Researcher: The design is a nanobody against a DUF4440 domain-containing protein from Streptomyces.

Target: MTHSPTLPPAATPGEAPTVELAEAAWLEAMTAGPDPMRPLLHPECVVVHSPVGRIDGVDAFLEHTARMGRITEIEAFDVTVQRFDGVAIVSCLQEMHIVYIPDATPFVVQAAVTRVWVPDGDGWLLAHMQLARRQPPG

Starting binder: QVQLQESGGGLVQAGGSLRLSCVASGRTENISLRVWFRQAPGKERKFVAAILKRTLLYAESVKGRFTISRDNAKNTVHLQMNSLKPEDTAVYYCHSRDFGRGGAYWGKGTQVTVSS

Modelled complex:
Amino acid sequence: MTHSPTLPPAATPGEAPTVELAEAAWLEAMTAGPDPMRPLLHPECVVVHSPVGRIDGVDAFLEHTARMGRITEIEAFDVTVQRFDGVAIVSCLQEMHIVYIPDATPFVVQAAVTRVWVPDGDGWLLAHMQLARRQPPG
Amino acid sequence: QVQLQESGGGLVQAGGSLRLSCVASGRTENISLRVWFRQAPGKERKFVAAILKRTLLYAESVKGRFTISRDNAKNTVHLQMNSLKPEDTAVYYCHSRDFGRGGAYWGKGTQVTVSS
């Protein structure tokens, strides 16, 4: 059994990693880049990338992420976690700050996001993610 | 190497409040994720709250009652616990991740006891 270096470690005997820690690891990986993202992704992960107008598998999603620029800040808020047998669904609002390369133009993506996590050993892998652009209030 | 030290636990009546603190020392420059867990006697350790920059995550059982915050100047994370219930009785553990080096760190815990 292979564990991702970005997955939370086992805390104490009898404790399993939680999907909330997987969410935190994912958000951190997004600001760190595609290499840290890959171990968190289920090989069959699908990204419904509506701002780009694409439905991507893992490789296409990571290639796009690498070409887009650097994510410098990300905030998730209004976070909800639903747990069902064999799956966890996270819904949130998200603000993502990107610096477009090469000209360093700042860019902000406001989205409503769904992430679906599935168990993998003692951890979780991201199996599905969708972003929908939103206009925040005010 | 990172050391975590919790403080602020104690005995409180139901409906009361406590504020926990966790100070990180040592090589803290890559510590971005700060987490609180708790463990009731005879039960597994459970997630309570986490802060990653401005992102706040809460267990459903504490949402609206507990607030996590951090003071980066002091390398300290806080857990403000309001409207405490007897089921909040547990040892509360501070946890942090070093994403650069891959380390995971735990404090020794602080006891919170809520009497009915």

Numbering is sequential along each chain, not by an antibody scheme. How does the binder sit?

Modeller: All structures and binding changes here are computed predictions, not measurements. The binder covers a target helix, with its Leu33 on Ala24, Val35 and Phe37 on Leu21, and Phe99 on Ala25 and Glu28. Its CDR2 loop spans that helix and a neighbouring target strand, where binder Arg54 meets a cluster of glutamates.

Researcher: Is the L33M, L57G mutant a better binder than the start?

Modeller: Leu33 rests on target Ala24, and Leu57 on target Glu20 and Val79. No, it's predicted to be poorer. No reliable pose emerges. Glycine probably sacrifices packing, but either swap could be responsible.

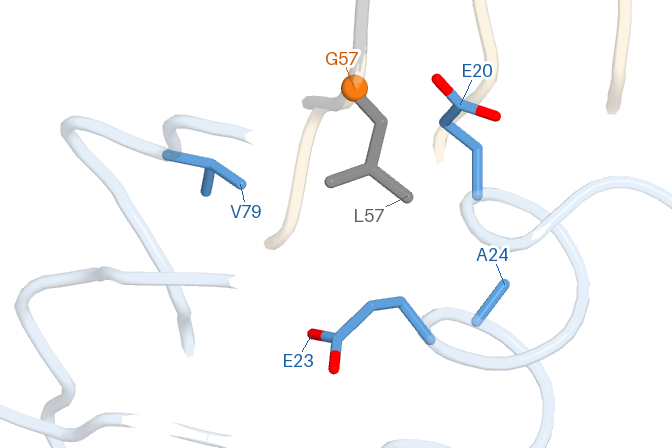
L57G overlaid on the earlier pose near target Glu20 and Val79, with the old side chain gray, the new residue orange and target residues blue. Each close-up shows one of several predicted models, with close polar atoms joined by dashes; the text follows the consensus of the predictions, so the two can differ.

Researcher: Does binding get worse or better with L56G and R97Y?

Modeller: Leu56 in CDR2 grazes target Ala76 and Val79. Arg97 in CDR3 hydrogen-bonds to the target's Leu7 backbone and lies against its Pro9. Much worse, the prediction says. The placement is uncertain, but tyrosine may lose that bond, and glycine may loosen CDR2.

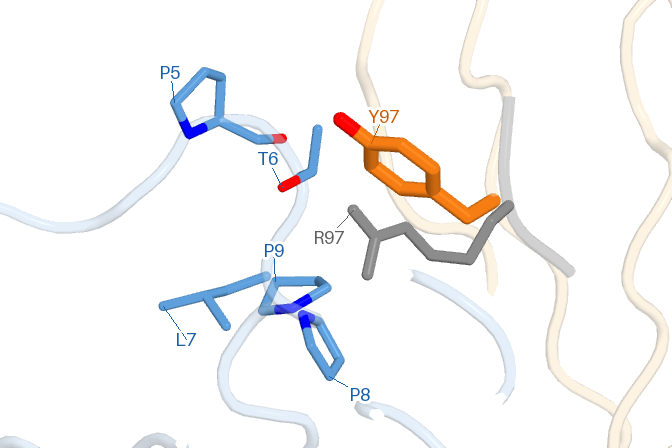
R97Y overlaid on the earlier pose, near target Leu7 and Pro9.

Researcher: Your verdict on R54K with R97L: help, hindrance or neither?

Modeller: Arg54 forms salt bridges with target Glu73, Glu75 and Glu95, while Arg97 holds target Leu7 and Pro9. A large predicted hindrance. Without a dependable pose, I can only suggest that lysine bridges those acids less well, or that leucine misses arginine's hydrogen bond.

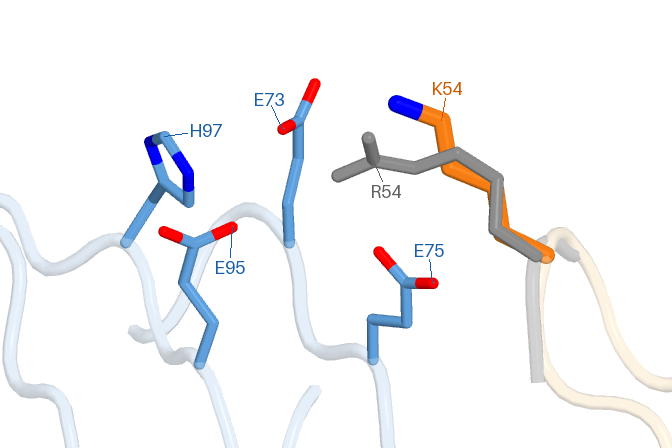
R54K beside target Glu73, Glu75 and Glu95.

Researcher: Does V35H leave binding unchanged?

Modeller: Val35, in CDR1, sits against target Leu21. No, predicted binding drops sharply. The mutant finds no convincing position, perhaps because a larger, polar ring suits this nonpolar contact badly.

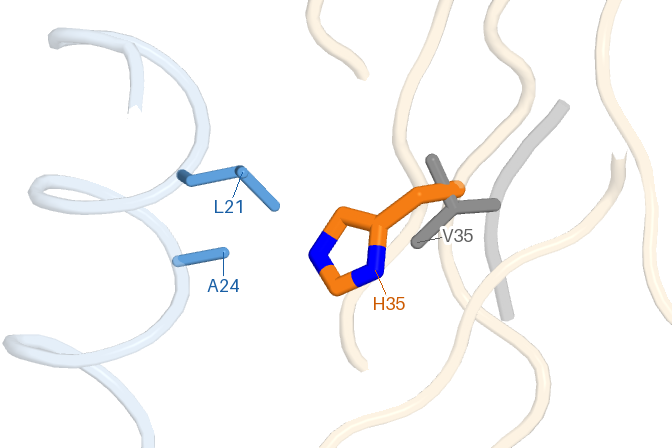
V35H beside target Leu21 and Ala24.

Researcher: Is V35I, at that same contact with target Leu21, better than the current lead?

Modeller: No, it's predicted to be far poorer, with no settled pose. Isoleucine stays nonpolar and adds just one carbon, so the two swaps together suggest that space here is tight.

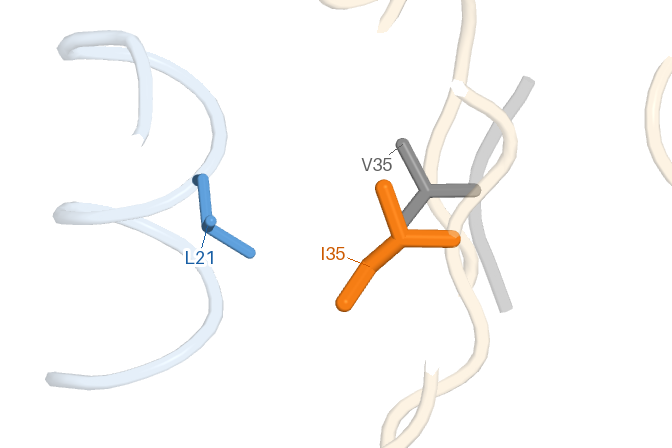
V35I beside target Leu21.

Researcher: Worse or better with A104I?

Modeller: Ala104, in CDR3, has no consistent contact with the target. Worse, as modelled. Isoleucine makes none either, so the contacts don't explain the decline.

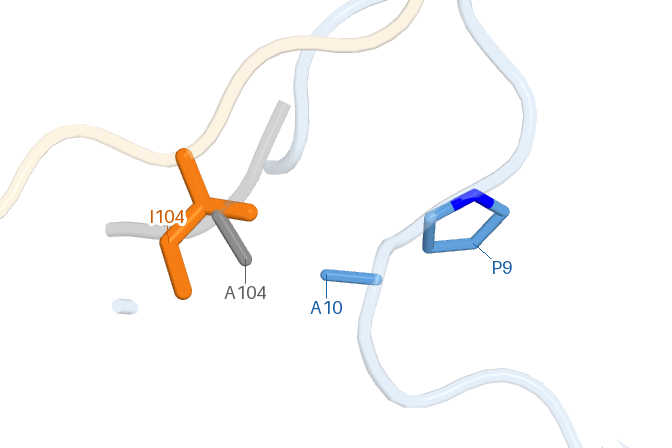
A104I near target Pro9 and Ala10.

Researcher: Does L33P help, hinder or do neither?

Modeller: Leu33 is CDR1's contact with target Ala24. The swap is expected to hinder greatly. No clear pose results. Proline shortens the nonpolar reach and removes a backbone hydrogen-bond donor, which might distort CDR1.

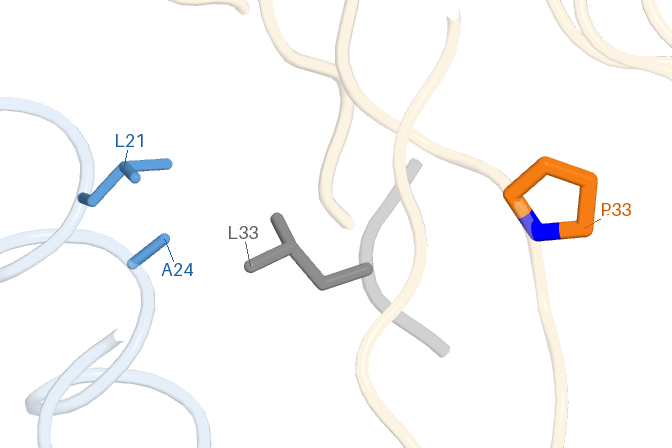
L33P overlaid on the earlier pose, near target Leu21 and Ala24.

Researcher: Do L57A and R97L together leave binding unchanged?

Modeller: Leu57 covers target Glu20 and Val79, and Arg97 meets target Leu7 and Pro9. No, computed binding falls steeply, and the pose is unresolved. Reduced packing, a lost hydrogen bond or both could account for it. The starting design remains the current lead.

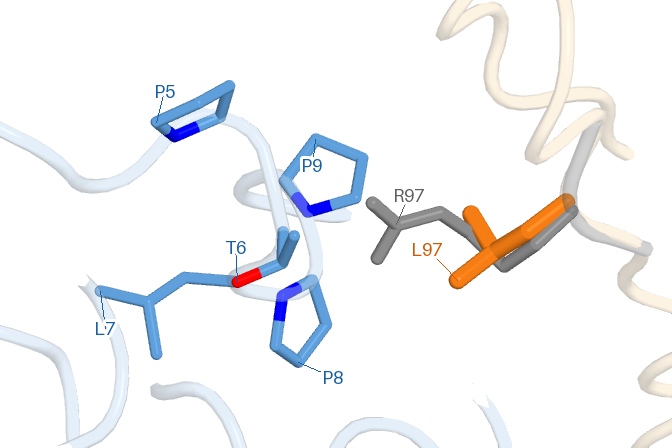
R97L overlaid on the earlier pose, near target Leu7 and Pro9.

Researcher: Is the K53R mutant a better binder than the current lead?

Modeller: Lys53, in CDR2, only brushes target Thr31 and Thr72. Yes, it's predicted to be better, and becomes the current lead. Arg53 forms a salt bridge with target Glu28. The charge is the same, so arginine's longer reach and broader charged end probably make the difference.

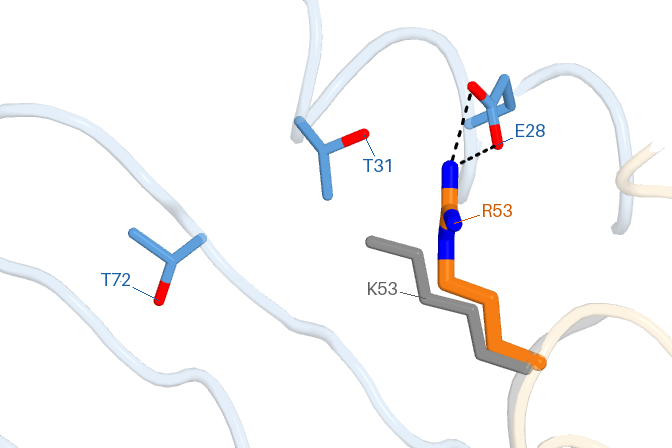
K53R beside target Glu28, Thr31 and Thr72.

Researcher: With K53R kept, does R97K make binding worse or better?

Modeller: In this lead, Arg97 lightly touches target Pro17 and Leu21. Worse, by prediction. Lys97 has no lasting target contact, and the binder shifts position. Positive charge alone seems insufficient here.

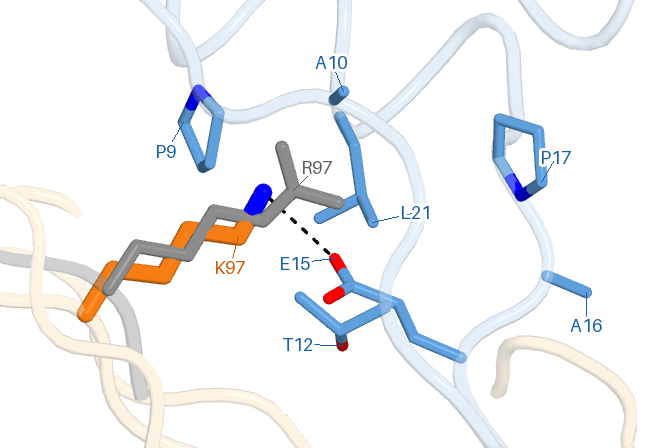
R97K near target Pro9, Pro17 and Leu21.

Researcher: What's your verdict on T55V?

Modeller: Thr55, in CDR2, nestles against target Leu27 and Ala76 and hydrogen-bonds to the latter's backbone. A major hindrance, as computed. There is no trustworthy pose, but valine has nearly threonine's shape without the hydroxyl, which points to the lost hydrogen bond.

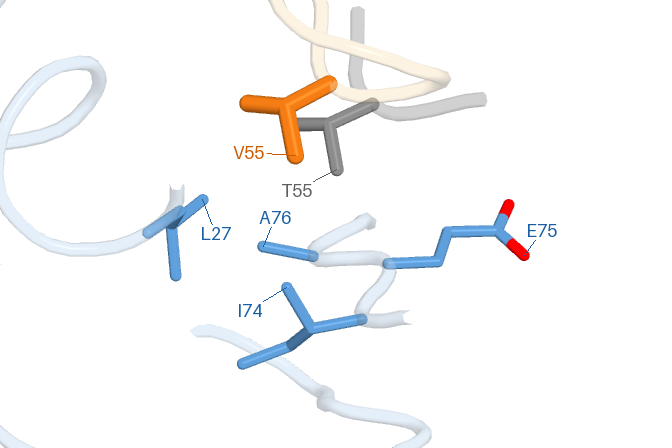
T55V beside target Leu27 and Ala76.

Researcher: Is binding unchanged with F99I?

Modeller: Phe99, in CDR3, lies over Ala25 and Glu28 on the target helix. No, predicted binding goes down a long way, leaving the placement in doubt. A smaller, branched side chain probably cannot cover that surface as a flat ring does.

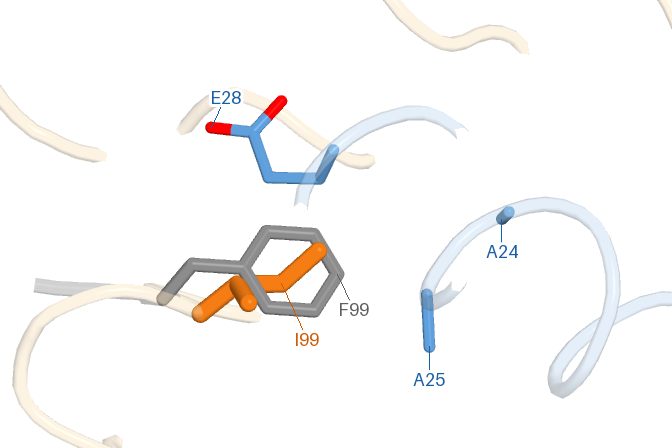
F99I beside target Ala24, Ala25 and Glu28.

Researcher: Does A104E make a better binder than the current lead?

Modeller: Ala104 now just skims target Ala11. Yes, the mutant is modelled as the better binder, so the swap stays. Glu104 brushes the target loop from Pro8 to Ala11, while binder Leu52 loses its packing against target Glu28. These faint contacts don't clearly explain the gain.

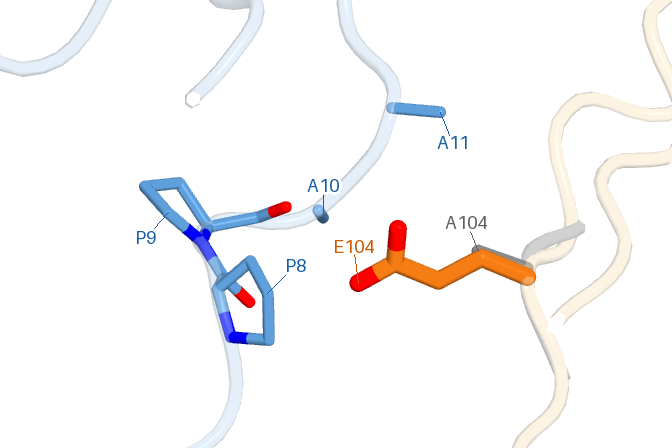
A104E beside target Pro8, Pro9, Ala10 and Ala11.

Researcher: Starting from that lead, is binding worse or better with R53D?

Modeller: Arg53 pairs with target Glu28. Far worse, according to the prediction, and no credible pose remains. Aspartate is short and negative, so it likely replaces the salt bridge with repulsion. Arg53 stays.

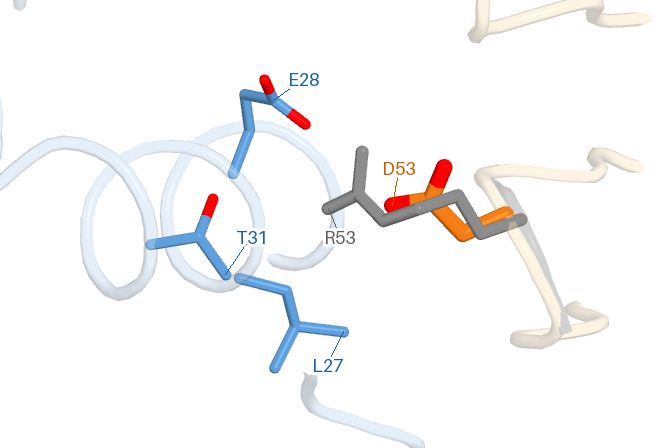
R53D overlaid on the earlier pose, near target Leu27, Glu28 and Thr31.

Researcher: L52W with L57Y: help, hindrance or neither?

Modeller: In CDR2, Leu52 contacts target Ala24 and Leu27, and Leu57 contacts target Glu20 and Val79. A predicted help, and both swaps are kept. Those contacts survive. Trp52 adds packing against target Glu28 and Ile74 and a hydrogen bond to that glutamate, while Tyr57 adds target Glu23 and Ala24. Binder Arg53 also gains a hydrogen bond to target Thr31. The broad rings plausibly cover the helix more fully, though neither swap can be credited alone.

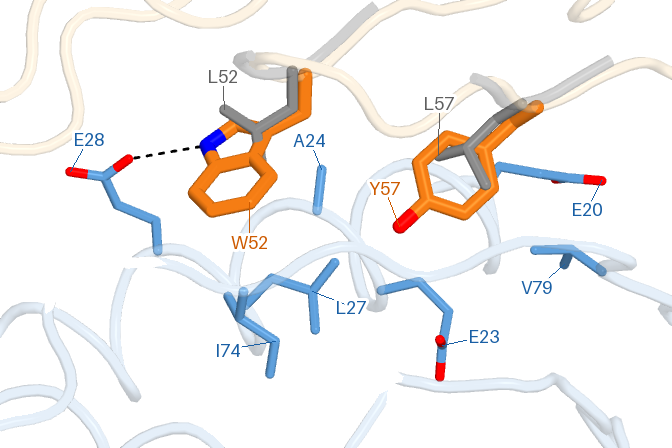
L52W and L57Y beside target Glu20, Glu23, Ala24, Leu27, Glu28, Ile74 and Val79.

Researcher: Which design is best overall?

Modeller: The one carrying L52W, K53R, L57Y and A104E. It is predicted to bind far better than the start, with a confidently modelled interface.

Final binder: QVQLQESGGGLVQAGGSLRLSCVASGRTENISLRVWFRQAPGKERKFVAAIWRRTLYYAESVKGRFTISRDNAKNTVHLQMNSLKPEDTAVYYCHSRDFGRGGEYWGKGTQVTVSS

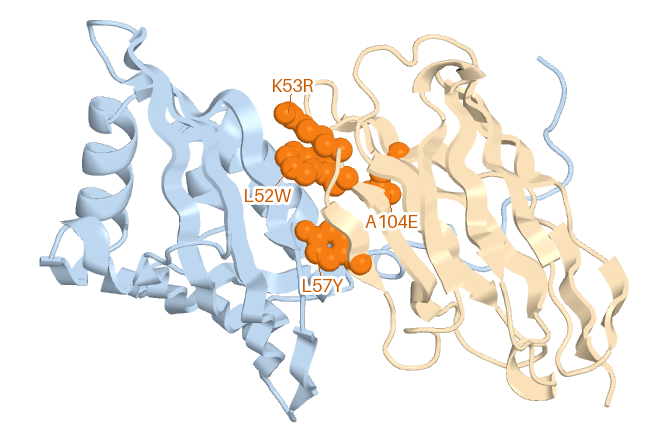
The final complex, with the target pale blue, the binder pale orange and the side chains changed by L52W, K53R, L57Y and A104E as orange spheres.

Researcher: What does this target want from a binder?

Modeller: The predictions favor close coverage of the target helix from Glu20 to Glu28, plus polar contacts with the strand from Glu73 to Ala76. In the binder's CDR2, that means arginines at 53 and 54 for the glutamates, Thr55's hydroxyl for the strand backbone, and the aromatic pair Trp52 and Tyr57. Elsewhere on the binder, they favor nonpolar Leu33, Val35 and Phe37 around target Leu21, and a flat ring at 99. They also prefer arginine at 97 and glutamate at 104, for less obvious reasons.

They argue against extra bulk at binder position 35, proline at 33, negative charge at 53, and losing the hydroxyl at 55 or the ring at 99. Shrinking 57 looks risky too, though that evidence comes only from paired swaps. Even conservative swaps such as V35I and R97K can weaken predicted binding.